Reshaping a minibinder against translation initiation factor IF-3

The surface of IF-3 that this binder covers includes an exposed strand edge, a nonpolar patch beside it, and helices that mix charged and nonpolar side chains. The target comes from Berkelbacteria bacterium. The 66-residue binder pairs its third strand with that edge, and adds contacts from its helix and first strand.

Target sequence: MLINVDGSNLGIMTREQAFFLAYDAGLDIVAVSRTTNPVVARLMDANKERYDQEKKARKQRIKQRSGEVKEIKLTFKISEHDFQTRLRHAERFIARGNQVKLTMRLIGRENAFVTLAKEKFTRFATELGLSLGDVTKQGPRLSTILRSA

Starting binder: PSLPDIKLERTEIDEERRKITIVFRVKHRGREEVWEFEFYYRGGDPEDLFVVAMRLSKAFIRKELQ

Structure prediction before any mutation:
Amino acid sequence: MLINVDGSNLGIMTREQAFFLAYDAGLDIVAVSRTTNPVVARLMDANKERYDQEKKARKQRIKQRSGEVKEIKLTFKISEHDFQTRLRHAERFIARGNQVKLTMRLIGRENAFVTLAKEKFTRFATELGLSLGDVTKQGPRLSTILRSA
Amino acid sequence: PSLPDIKLERTEIDEERRKITIVFRVKHRGREEVWEFEFYYRGGDPEDLFVVAMRLSKAFIRKELQ
């Protein structure tokens, strides 16, 4: 493996911009790290999880909310504004440790455009950094559960 | 081909430490990287702050990789 660690300059302006935006929202950025070797990165992620004592806080909160599947309803003609609202709801569900299920009811002629409907699901998943599970259609209703990569 | 593929790898809200951790697996121009963000918050609803943290960190990755 000859992939070098990316030593690219993050740019002082970019870091400062991120810090200012975070500060305005009530967040302090403590660390941003970047690792270019996927094998090493997976090993580092496992070690960090064991080290962080996250088990204590995560167990208490996630056990109460983990495993629930939360439904997000989209429409074929959903506006960009409503799409973004649905994304924010999904992000809150992810924060709680919930799984996200997408559904869409196709109306009339829309049933002829299942591929285009699936593309909207794909975009939604991509915005969350997730993947689609199997997409099923029961009559006019499409559904899928979003999965981790 | 210019947009990075940003996948969510791990998230954590540690309410005792008021810390939000978000880890992404990012593929761009044939390279794969792991990006880890750690935020602390001074107060407020951690779920609301998580939404902000997710959006800020993804915007940061996209700007850096442009």

Binding has not been measured, so every structure and outcome here is a computed prediction. Each mutant is made from, and compared with, the template, meaning the best design so far. At first that is the starting binder.

The first mutant combines F50Y and V51A in the binder's helix. F50 rests against target E91, I94 and A95, and V51 against target R88 and E91. The predicted effect on affinity is strongly detrimental. The model finds no convincing bound arrangement, and the two swaps cannot be told apart here.

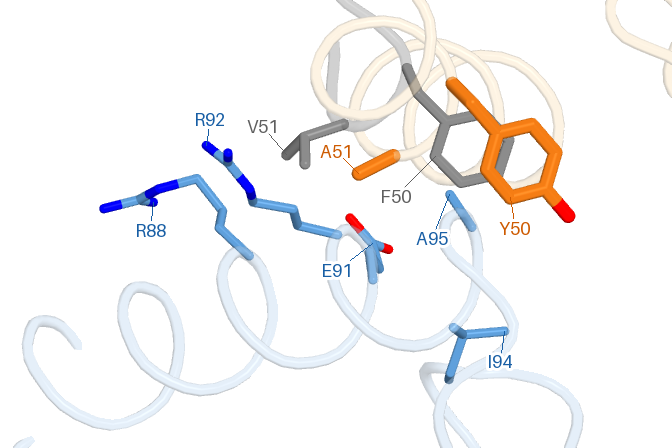
F50Y and V51A near target R88, E91, I94 and A95, with old side chains gray, new ones orange and target residues blue. In every panel, a dashed line is a polar contact in that particular model; a bond that most other predictions lack is treated as absent in the text.

Now take F50Y alone, which adds a hydroxyl to the ring lying on target E91, I94 and A95. Introducing it lowers predicted affinity. The binder's placement is again uncertain, perhaps because this largely nonpolar spot offers the hydroxyl no partner. The loss is smaller than with the pair, suggesting that V51A also does harm.

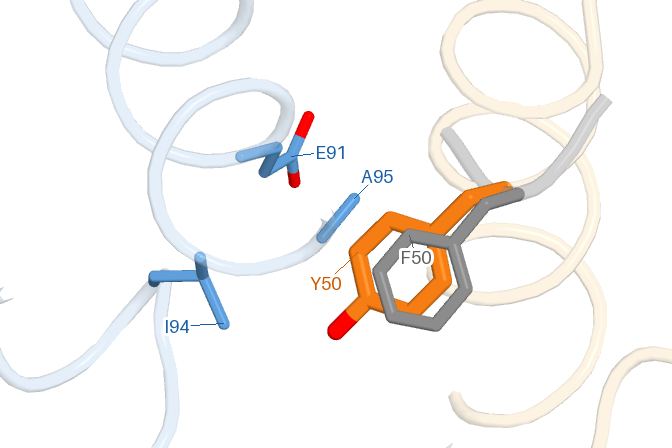
F50Y beside target E91, I94 and A95.

E36Q and Y40L sit in the binder's third strand, where their backbones hydrogen-bond to target S33 and D28. E36 also forms a salt bridge with target K48, and Y40 lies on target V30. Going by the prediction, my guess is that the pair strengthens binding. Both backbone bonds survive and L40 still covers V30, while Q36 gives up the salt bridge, so the contacts do not explain the gain. Both swaps enter the template.

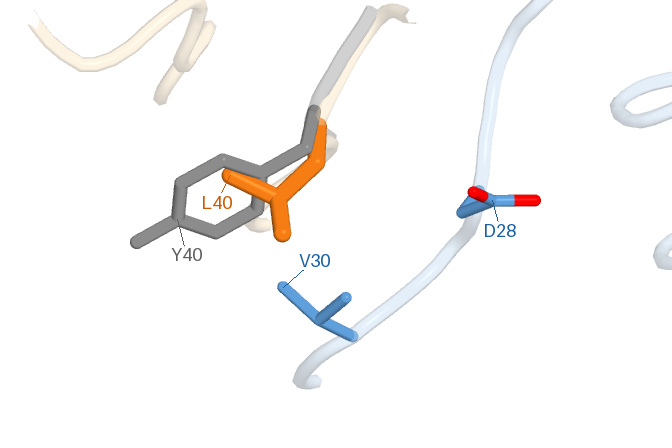
Y40L beside target D28 and V30.

M54F replaces a helix methionine that only grazes target E91 and L128. The predicted outcome is a gain of affinity. F54 sits firmly against both, and binder K63 picks up a contact with target M13. The larger, stiffer ring probably fills space that methionine leaves loose. M54F joins the template.

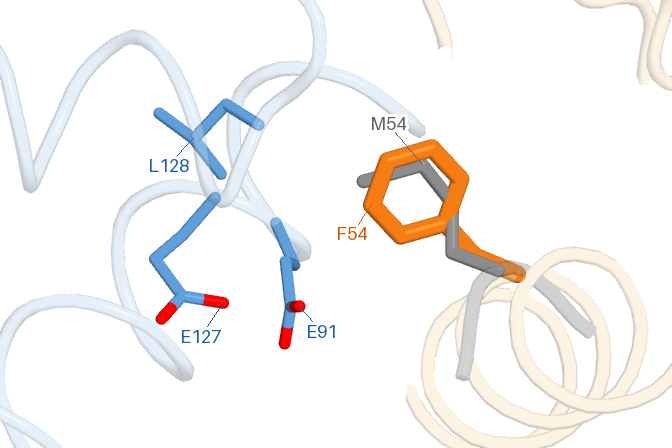
M54F among target E91, E127 and L128.

The next mutant carries Q36Y and R55W. Binder Q36 pairs through its backbone with target S33, while R55, in the helix, leans on target E91 and forms a salt bridge with it. The computed verdict is a large loss. No reliable complex emerges. Tryptophan cannot replace the charge pairing, a plausible cause, although Y36 may contribute.

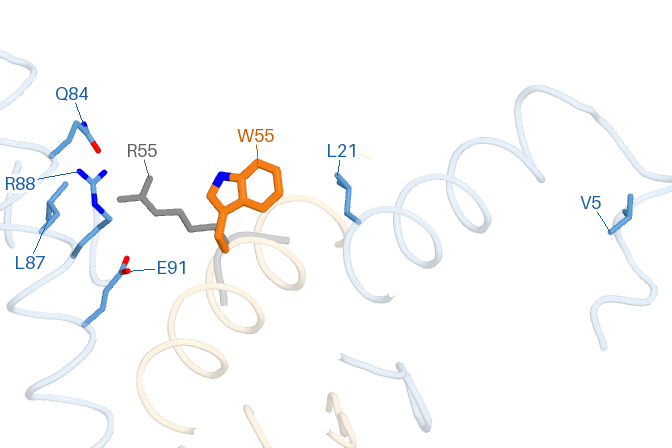
R55W near target Q84, L87, R88 and E91.

T11K changes a first-strand threonine that lightly brushes target I94. The expected effect on affinity is detrimental. The binder shifts, leaving K11 just within reach of target S148 and A149. Some contacts form elsewhere, but binder L8 loses its backbone bond to target G129, and binder K7 and I13 leave target A149 and A95. The long, charged side chain seems to unseat this strand.

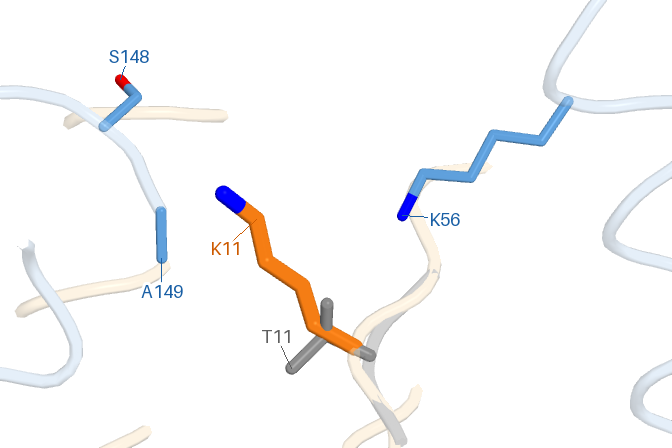
T11K near target K56, S148 and A149, with the old binder laid onto the new pose.

I20V, in the second strand, comes with L49F, in the helix. Both old residues face target L27, I20 only faintly and L49 in full contact. Introducing the pair decreases modelled affinity. V20 has no lasting contact, while F49 reaches target G26 as well as L27. The ring may fit awkwardly, or valine may support the binder's fold less well, but neither swap is isolated.

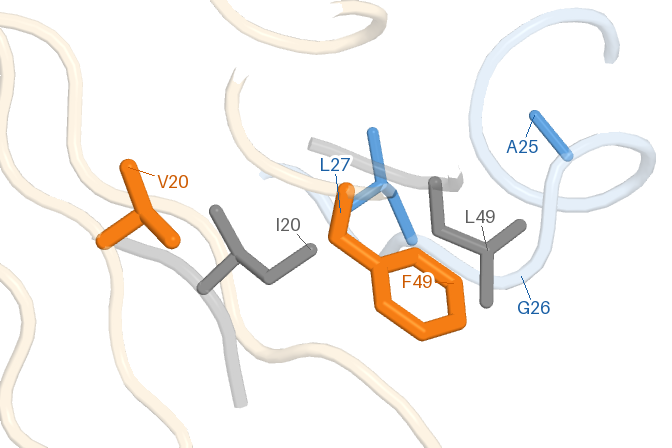
L49F and I20V beside target A25, G26 and L27.

Consider E33D with A53P. In the third strand, E33 lies against target R34 and T36 and pairs with the arginine's charge. In the helix, A53 skims target L27. My guess from the model is that these swaps greatly weaken binding. The binder cannot be placed with confidence. Proline tends to break a helix, and the shorter aspartate may struggle to reach R34.

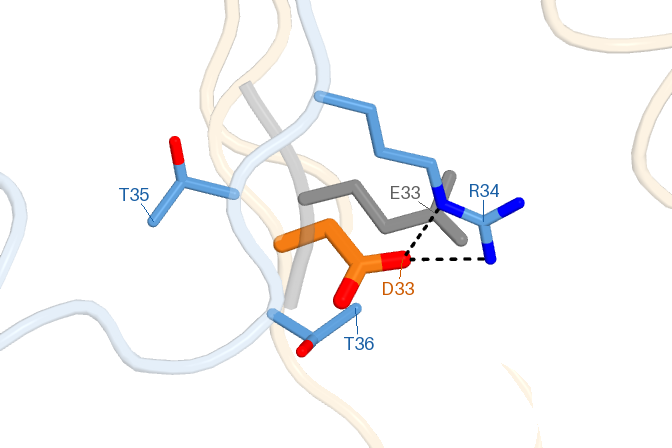
E33D beside target R34, T35 and T36.

I6Y replaces a first-strand isoleucine that scarcely meets target G129. The predicted outcome is a large loss of affinity. Y6 rests on G129 and hydrogen-bonds to the backbone of target E127. Elsewhere some contacts appear, but binder E33, W35 and K63 stop packing against target R34, V32 and M13. Making room for the ring may disturb the wider fit.

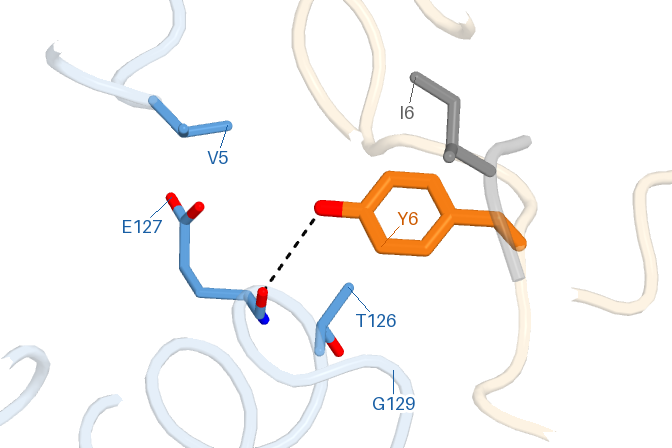
I6Y near target T126, E127 and G129.

A59W puts a large ring at a helix position where alanine touches target L10. The computed verdict is neutral. W59 lies on target T14 and A18, while binder K63 loses target M13, so the changes may offset each other. The template keeps alanine.

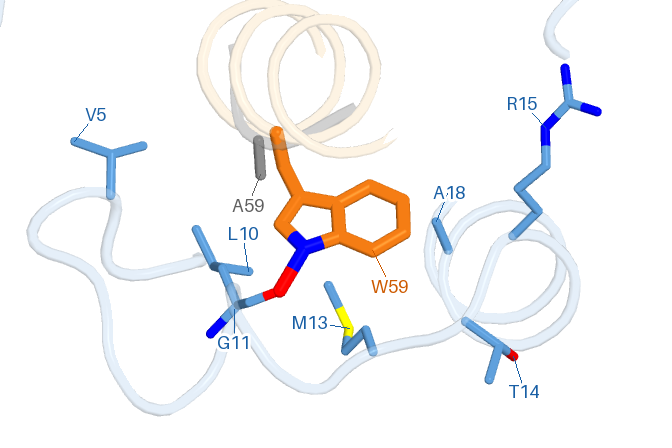
A59W near target L10, M13, T14 and A18.

E9H and E64Y remove two negative charges from the binder. First-strand E9 lies near the similarly charged target D45 and E49, and E64, late in the helix, forms a salt bridge with target R15. No real effect on affinity is expected. H9 grazes D45, and Y64 leans on and hydrogen-bonds to target R34. Reduced repulsion and new contacts may balance the lost bridge. Neither swap is kept.

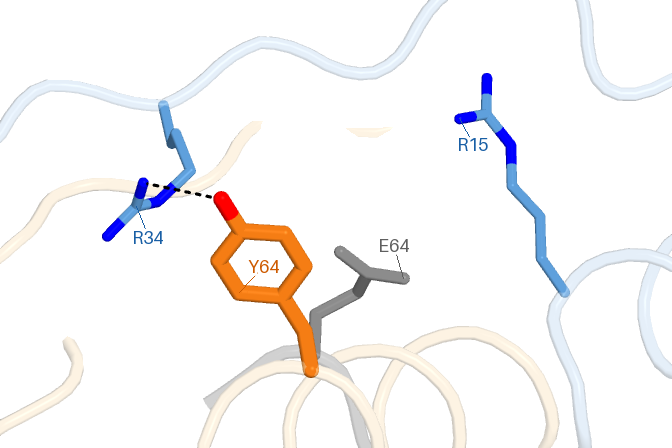
E64Y with target R15 and R34.

W35Y changes a third-strand tryptophan that spans target V32 and R34. Introducing it leaves predicted affinity about the same. Y35 gives up V32 but stays on R34 and adds a hydrogen bond to it, apparently an even trade. The template retains W35.

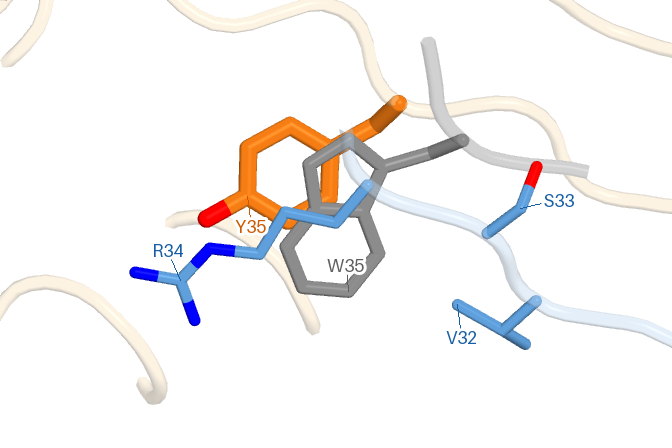
W35Y beside target V32, S33 and R34.

L49Y and R55A both fall in the helix, where L49 contacts target L27 and R55 pairs with target E91. My guess, following the prediction, is that they weaken binding severely. There is no dependable bound structure to inspect. Both mutants lacking R55 fare this way, which hints that its salt bridge matters, though each carries a second swap.

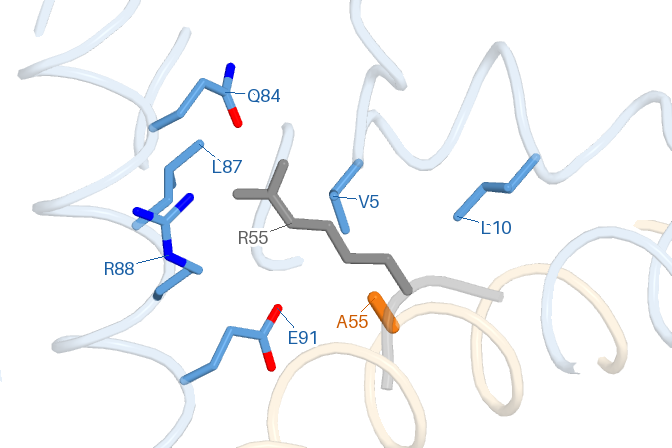
R55A near target Q84, L87, R88 and E91.

L40Y restores the original third-strand tyrosine, where leucine covers target V30 and makes a backbone bond to target D28. The predicted outcome is essentially no change in affinity. Y40 keeps the bond but not the V30 contact. Since the two side chains appear interchangeable, the earlier gain may owe more to E36Q. L40 stays in the template.

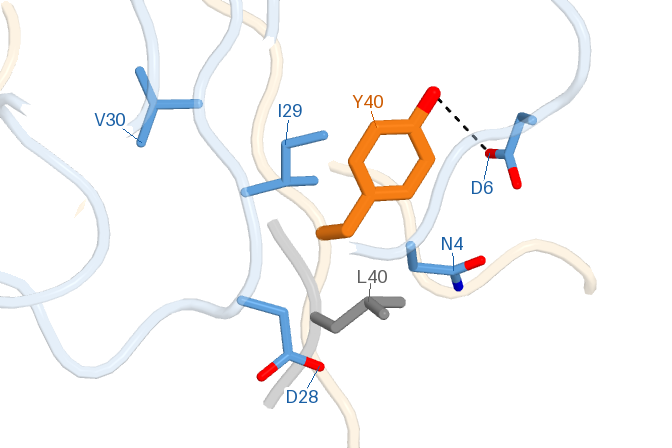
L40Y near target D28, I29 and V30.

L8V shortens a first-strand leucine that nestles against target G129 and L130, with a backbone bond to G129. The computed verdict is a large loss. V8 keeps its bond and contact with G129 but no longer reaches L130. Leucine's extra length probably helps anchor this strand.

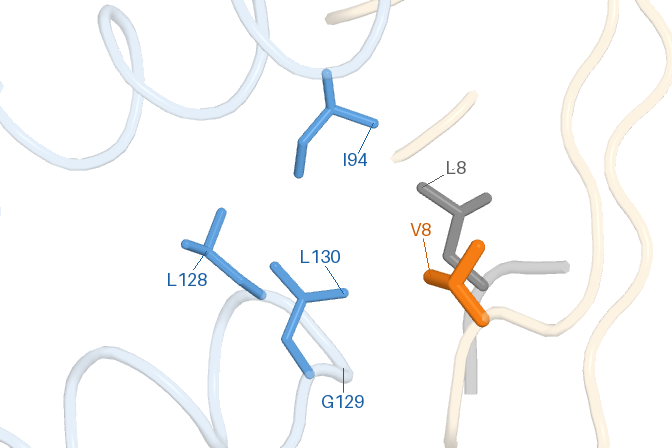
L8V among target I94, L128, G129 and L130.

P4S is paired with R10N. P4, in the binder's opening loop, has no consistent target contact, while R10, in the first strand, sits near the positive target residues K48 and K56. The predicted effect on affinity is beneficial. S4 brushes target T126, N10 brushes K48, and binder E12 gains a salt bridge with target K55. Relief of charge repulsion is a likely reason, though the loop swap may share the credit. Both enter the template.

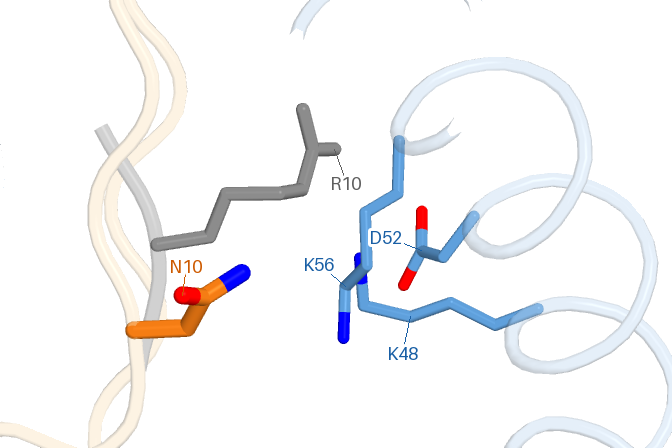
R10N near target K48, D52 and K56.

L56G removes a helix side chain that lies on target L21 and A22. Introducing it sharply decreases predicted affinity. The model no longer settles on a bound position. Glycine offers no nonpolar bulk and makes helices more flexible, and either could account for the loss.

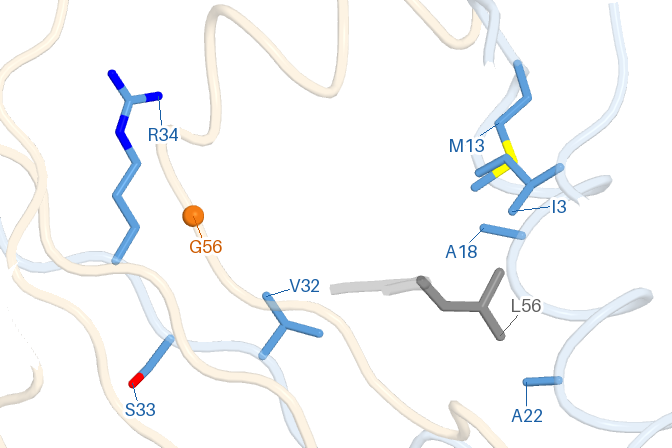
L56G near target A18, A22 and V32, with the mutant laid onto the earlier design's pose.

L40D comes with A53L. Third-strand L40 covers target V30 and bonds to the backbone of target D28, while A53, in the helix, just reaches target L27. My guess from the prediction is that the pair weakens binding. L53 now presses on L27, and D40 keeps the backbone bond but leaves V30. Tyrosine also leaves V30 without penalty, so likelier causes are the negative charge near D28 or crowding by L53.

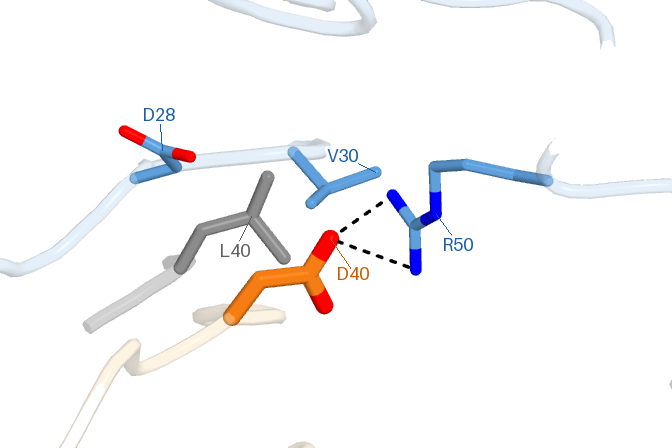
L40D near target D28, V30 and R50.

The best design carries P4S, R10N, E36Q, Y40L and M54F. It is predicted to bind far better than the starting binder, with a confidently modelled interface.

Final binder: PSLSDIKLENTEIDEERRKITIVFRVKHRGREEVWQFEFLYRGGDPEDLFVVAFRLSKAFIRKELQ

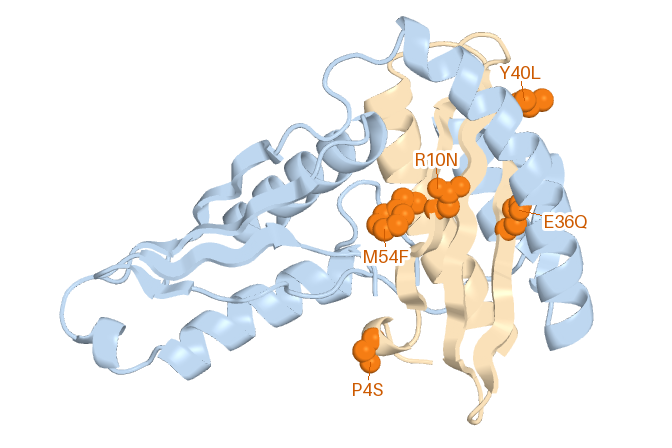
The final complex, with the target pale blue, the binder pale orange and side chains that differ from the start as orange spheres.

Against this target, the predictions favor a binder whose backbone at positions 34, 36, 38, 40 and 42 pairs with the target stretch from G26 to T35. Nonpolar side chains carry much of the rest: leucine at binder position 8 to reach target L130, phenylalanine at 50 against target I94 and A95, phenylalanine at 54 against target E91 and L128, and leucine at 56 on target L21 and A22. Binder position 40 accepts leucine or tyrosine, and 35 accepts tryptophan or tyrosine.

On the weaker evidence of paired swaps, the predictions also favor neutral polar residues at binder positions 10 and 36, and arginine at 55 facing target E91. They disfavor shortening binder L8 or L56, adding a hydroxyl to F50, and placing tyrosine at 6 or lysine at 11. Proline within the helix, aromatic rings at 49 and an acid at 40 also look best avoided, though each appears only alongside another swap.